# Side-chain swaps in a minibinder against a Legionellaceae glycosyltransferase

The target is a PEP-CTERM/exosortase A-associated glycosyltransferase of the Daro_2409 family, from Legionellaceae.

Target sequence: MNANKTLIVFAEDWGRFPSSTQSLISALLKKNWHVTWINSIGLRKPSLSISYFKRVLEKLAQFVLGKKSKYRISLPENLTVIHPLIIPFIGNPIIDTLNCFILKKQLKTTLKKMKQPIIWLTLPSAYPFIRIFNNCPLVYYCCDDYSALVKPPLPKLDYFENQLIEKAALIYVTSAVLAKKMPKNKTHFLDQAIDIDLFTKPYARPDDLPTGKPIAGFYGSLCSWVDINLIYQCATRLKNWNFVFIGPKNIDLEKLETLSNFFYLGPKAYVDIPAYSQHWDVGLIPFVNNQVTAACNPLKIKEYLSAGKPVVTTNIPALHMYKKNIYIAKDTDDFINGIVASLGDNKEEIRKNLVKDQSWDSRALALEKQLLDLSSFH

Starting binder sequence: MYNAENYTKKGKEEFYWVFESMDKLNPDDTRKLIRYFLLEEFENEEEAKRVFGEEVFEYLKRKFMRD

All structures and effects on binding described here come from calculation, not experiment.

## 1. Y7L+V18W

In the starting binder, which serves as the reference until a variant outranks it, loop residue Y7 rests on target P93 and I94, and V18 in helix 1 meets target F89. With Y7L+V18W, predicted binding is far weaker. No reliable pose emerges; tryptophan may be too bulky, but either swap could be responsible.

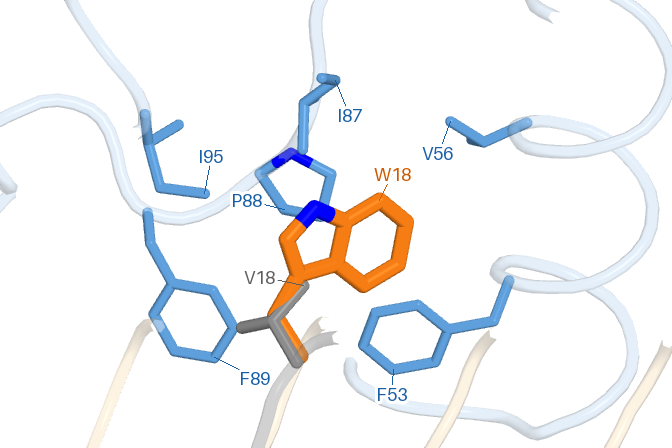
V18W is shown with the old side chain gray, the new one orange, and target residues including I87, F89 and I95 blue. Dashes in these pictures mark polar contacts in a single prediction; only those that persist from model to model count as bonds in the text.

## 2. V56F

V56F enlarges a helix 4 residue that only grazes target I94. The calculation strongly disfavors it. The binder's placement becomes uncertain, perhaps because there is little room here for a ring.

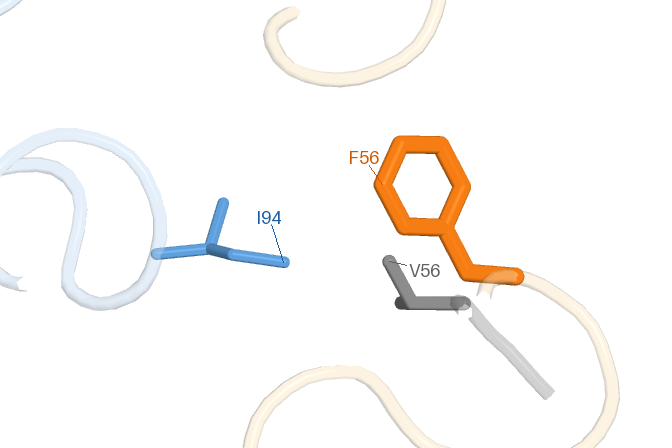
V56F is shown with target I94.

## 3. Y36V

Binder Y36, in helix 2, lies against target V64 and K105 and hydrogen-bonds to the lysine. Y36V is predicted to boost binding and becomes the reference. Valine merely brushes target V64, L65 and F101, while binder Y2 gains a hydrogen bond to target D96 and binder V18 reaches target I87. Removing the large ring may let the binder settle more comfortably.

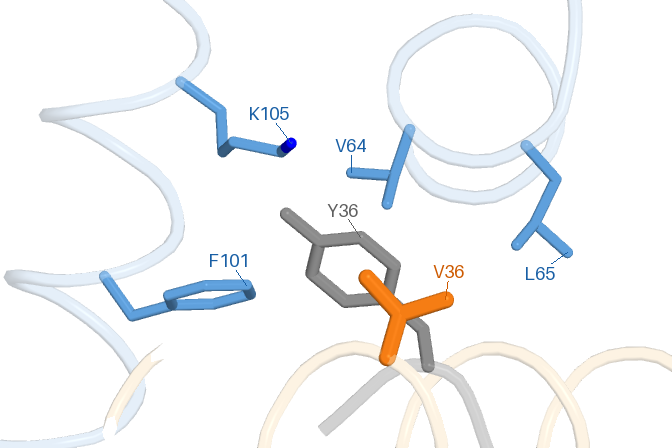
Y36V is shown with target V64, L65, F101 and K105.

## 4. E40L

E40L replaces a helix 2 glutamate that leans on target F101 and forms a salt bridge with target K105. Predicted binding is much weaker, with no dependable pose. Leucine could cover an aromatic ring but cannot pair with lysine, so the lost charge is a likely cause.

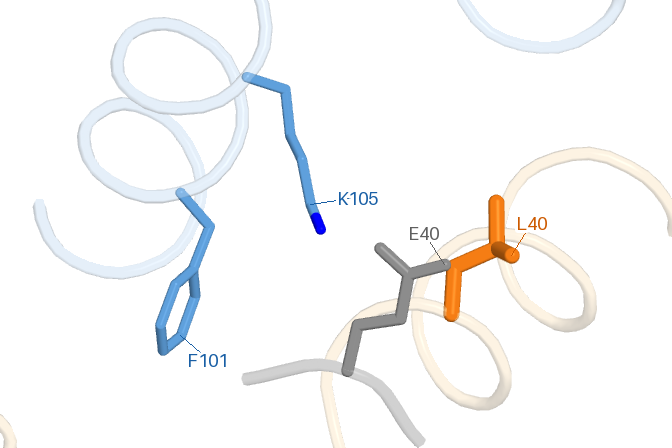
E40L is shown with target F101 and K105.

## 5. Y7F+E14L

Binder Y7 contacts target P93 and I94, while E14 in helix 1 touches target F89 and hydrogen-bonds to target N92. Y7F+E14L is predicted to diminish binding sharply. The new contacts cannot be assigned. Both swaps remove polar groups, and losing the bond to N92 is a plausible explanation, though not an isolated one.

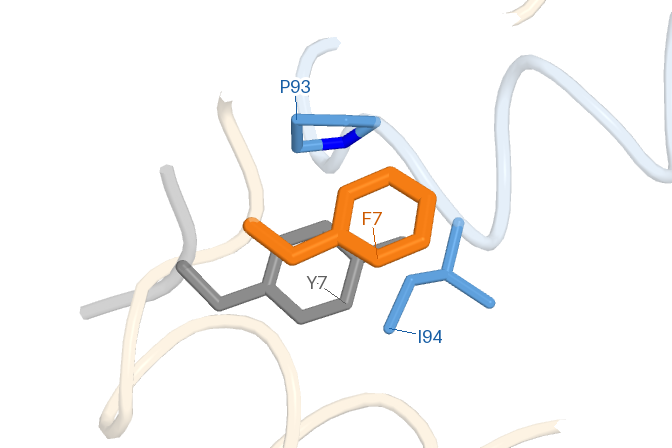
Y7F is shown with target P93 and I94.

## 6. W17F+L25Y

In helix 1, binder W17 spans target L48, F53 and F89, and binder L25 also meets F53. The calculation disfavors W17F+L25Y. The smaller ring at 17 loses target L48, while the tyrosine lies along target K54 and L57 and hydrogen-bonds to E58. Binder D29 gains a salt bridge to target K67, but binder Y2 loses its bond to target D96. The added polar contacts apparently fail to offset the losses.

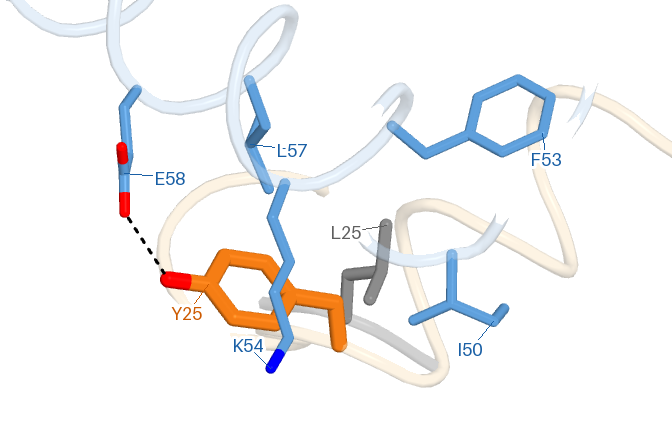
L25Y is shown with target F53, K54, L57 and E58.

## 7. F19Y+E40Y

This variant puts tyrosines at binder F19, which touches target L98, and binder E40, the partner of target F101 and K105. Predicted binding is far weaker, and the pose is unresolved. Loss of the salt bridge could again be the cause, although the added hydroxyl at 19 may contribute.

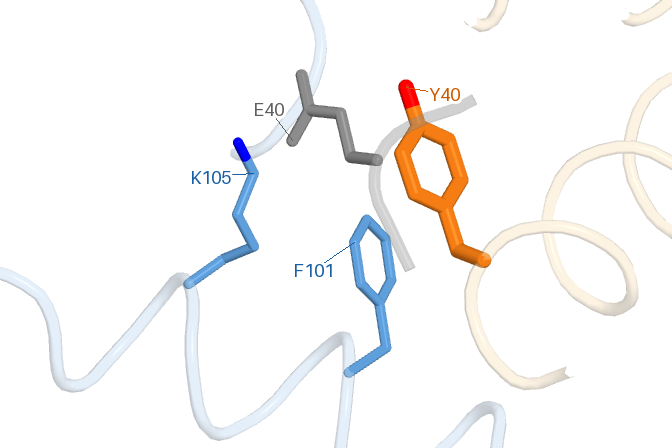
E40Y is shown with target F101 and K105, with the variant laid onto the reference pose.

## 8. F15Y+M22F

Along binder helix 1, F15 sits against target I94 and M22 against target F53. F15Y+M22F is heavily disfavored by the calculation. No trustworthy pose is available to explain this, but both swaps add bulk and may crowd the helix's binding face.

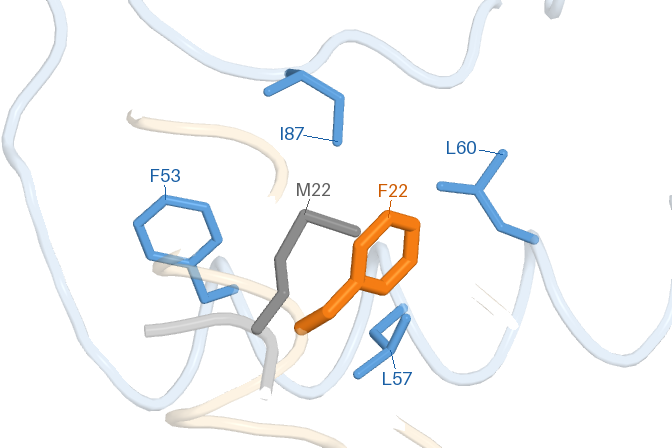
M22F is shown with target F53, L57, L60 and I87, with the variant laid onto the reference pose.

## 9. E14G+V56I

Binder E14 engages target F89 and N92, and binder V56 now rests on target I94. Together, E14G+V56I is predicted to diminish binding greatly, leaving no well-defined complex. Glycine removes the side-chain hydrogen bond and may loosen helix 1, while isoleucine enlarges a position that already responds poorly to phenylalanine.

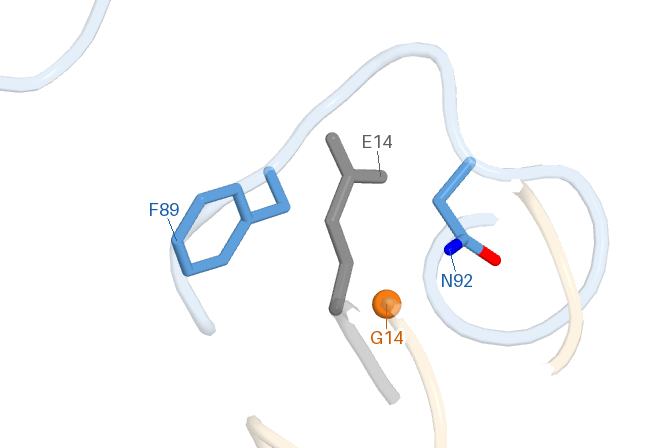
E14G is shown with target F89 and N92.

## 10. E40I+F42E

E40I+F42E removes the binder glutamate beside target F101 and K105 and introduces one at a loop position that skims target T97. Predicted binding is much weaker. The pose is uncertain, but the result suggests that a nearby acid does not readily substitute for E40.

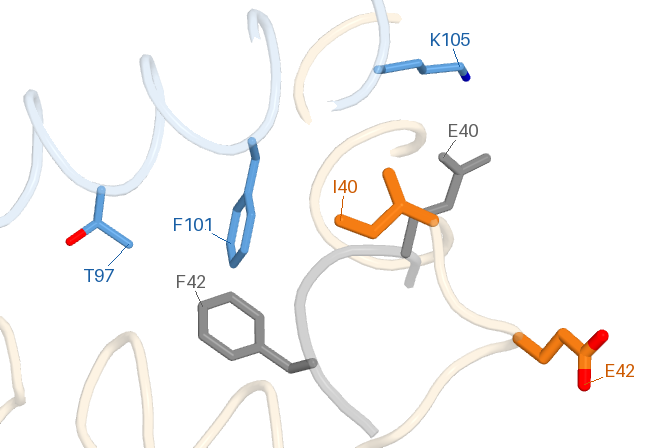
E40I+F42E is shown with target T97, F101 and K105.

## 11. Y2K

Binder Y2, in the N-terminal loop, touches target P93, D96 and R131 and hydrogen-bonds to D96. Y2K is disfavored by the calculation. The flexible lysine finds no lasting partner despite its potential to pair with aspartate, so the tyrosine's contacts seem useful in this reference.

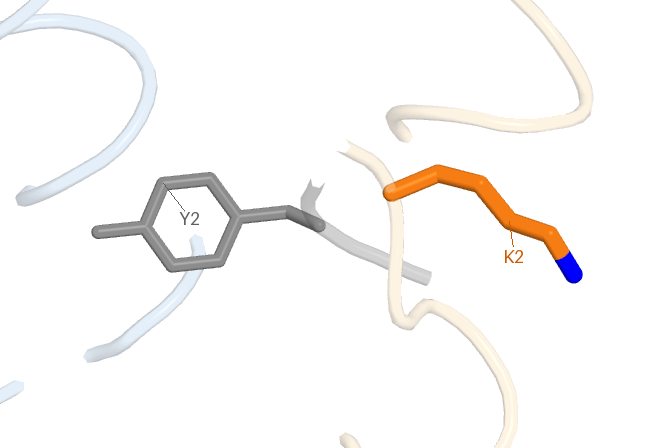
Y2K is shown with the old binder laid onto the new pose and no target residue close enough to draw.

## 12. Y2K+F52L

The same tyrosine swap is now joined by F52L, at a helix 3 position that contacts target I94. Predicted binding is about level with the reference, which is retained. Binder K2 remains disengaged and L52 only grazes I94; binder M22 gains target I87, and binder L33 loses target L60. Comparison with Y2K alone suggests that leucine compensates, possibly through repacking.

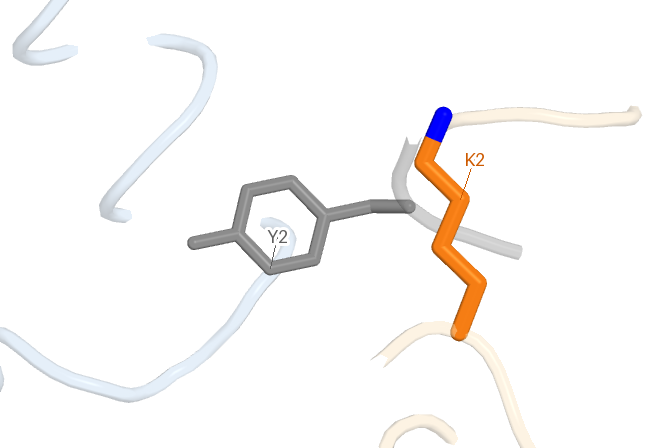
Y2K is shown with the old binder superimposed on this variant's pose and no target residue within drawing range.

## 13. V36N+F52L

Here F52L, beside target I94, accompanies a swap of binder V36, which lightly contacts target V64, L65 and F101. Predicted binding is stronger, and V36N+F52L becomes the reference. Asparagine settles against F101, while leucine keeps only a glancing contact with I94. Binder L33 trades target V64 and L65 for I102, and binder M22 and L25 gain target I87 and I50, respectively. The benefit may lie in this wider rearrangement, and asparagine's own share is unknown.

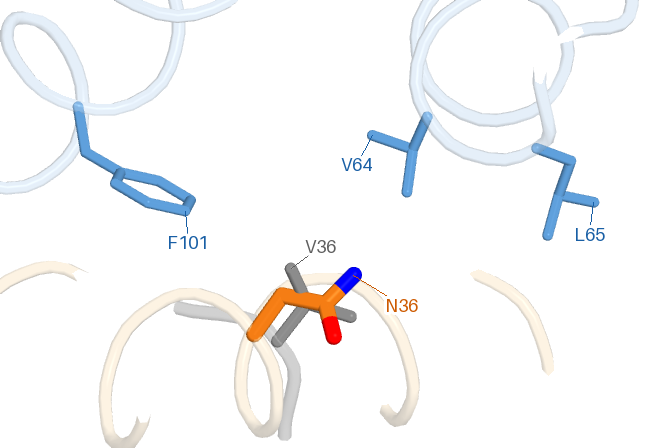
V36N is shown with target V64, L65 and F101.

## 14. Y7F+M22I

Binder Y7 covers target P93 and I94, and binder M22 now contacts target L57 and I87. Y7F+M22I is predicted to diminish binding. Phenylalanine makes no persistent target contact, and isoleucine keeps L57 but exchanges I87 for target F53. The tyrosine hydroxyl may help position the loop, though branching at 22 could also carry a cost.

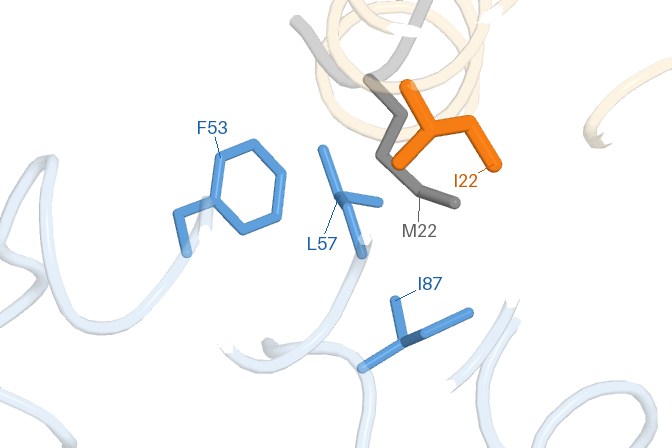
M22I is shown with target F53, L57 and I87.

## 15. Y2K

Y2K is applied to the reference carrying N36 and L52, where the tyrosine still engages target P93, D96 and R131. Predicted binding is essentially unchanged, and the swap is not kept. Lysine again lacks a stable partner, while binder M22 adds target F53. As variant 12 also suggests, designs with L52 may depend less on Y2.

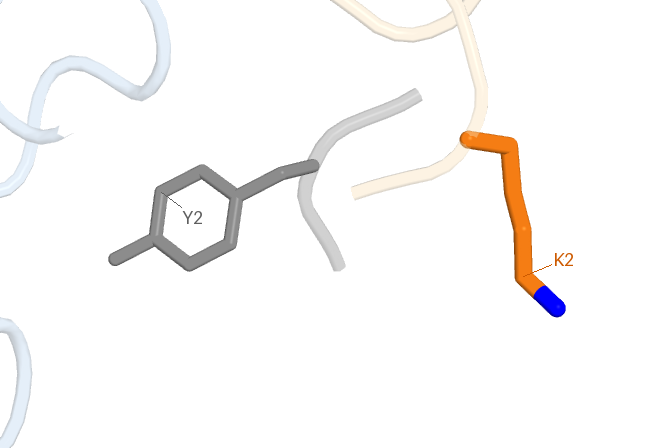
Y2K is shown with the old binder overlaid on the new pose and no target residue near enough to appear.

## 16. G11D+F15A

In helix 1, binder G11 hydrogen-bonds through its backbone to target N92, and binder F15 lies on target I94 and I95. G11D+F15A is favored by the calculation and becomes the reference. Aspartate keeps the backbone bond and adds contact with target P93. Alanine retains I94, while binder F19 reaches that same residue and binder I34 meets target L98. A smaller residue at 15 may let its neighbors approach, and replacing glycine may steady the helix, but neither swap is tested alone.

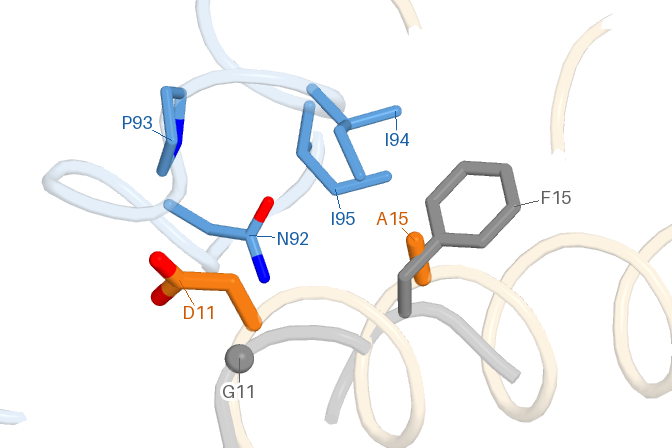
G11D+F15A is shown with target N92, P93, I94 and I95.

## What the predictions favor

Variant 16 is the best design overall. It differs from the start by G11D+F15A+Y36N+F52L, and its predicted binding is far stronger.

Final binder sequence: MYNAENYTKKDKEEAYWVFESMDKLNPDDTRKLIRNFLLEEFENEEEAKRVLGEEVFEYLKRKFMRD

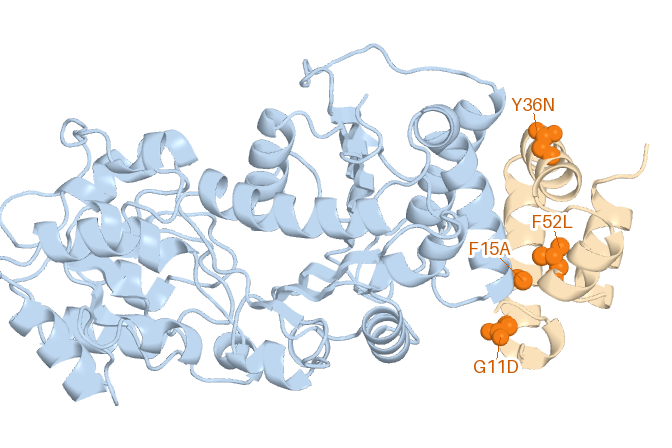
The final complex is shown with the target pale blue, the binder pale orange and side chains that differ from the start as orange spheres.

The predictions favor a largely hydrophobic binding face. Binder W17, V18, M22 and L25 cover the target patch around F53, L57, I87 and F89. Binder Y7, A15, F19 and V56 gather around target I94, and binder L33, I34 and F37 cover target L98, F101 and I102. Among the polar contacts, glutamate at 40, paired with target K105, has the clearest support. Keeping E14 for its bond to target N92, and tyrosine at 7, is supported only by combined swaps, as is choosing aspartate at 11 with alanine at 15.

Smaller, nonaromatic side chains are favored at binder positions 36 and 52, and with these in place Y2 appears dispensable. The calculations argue against a hydrophobic residue at 40, a ring at 56 and, less certainly, added bulk at 15, 18 or 22.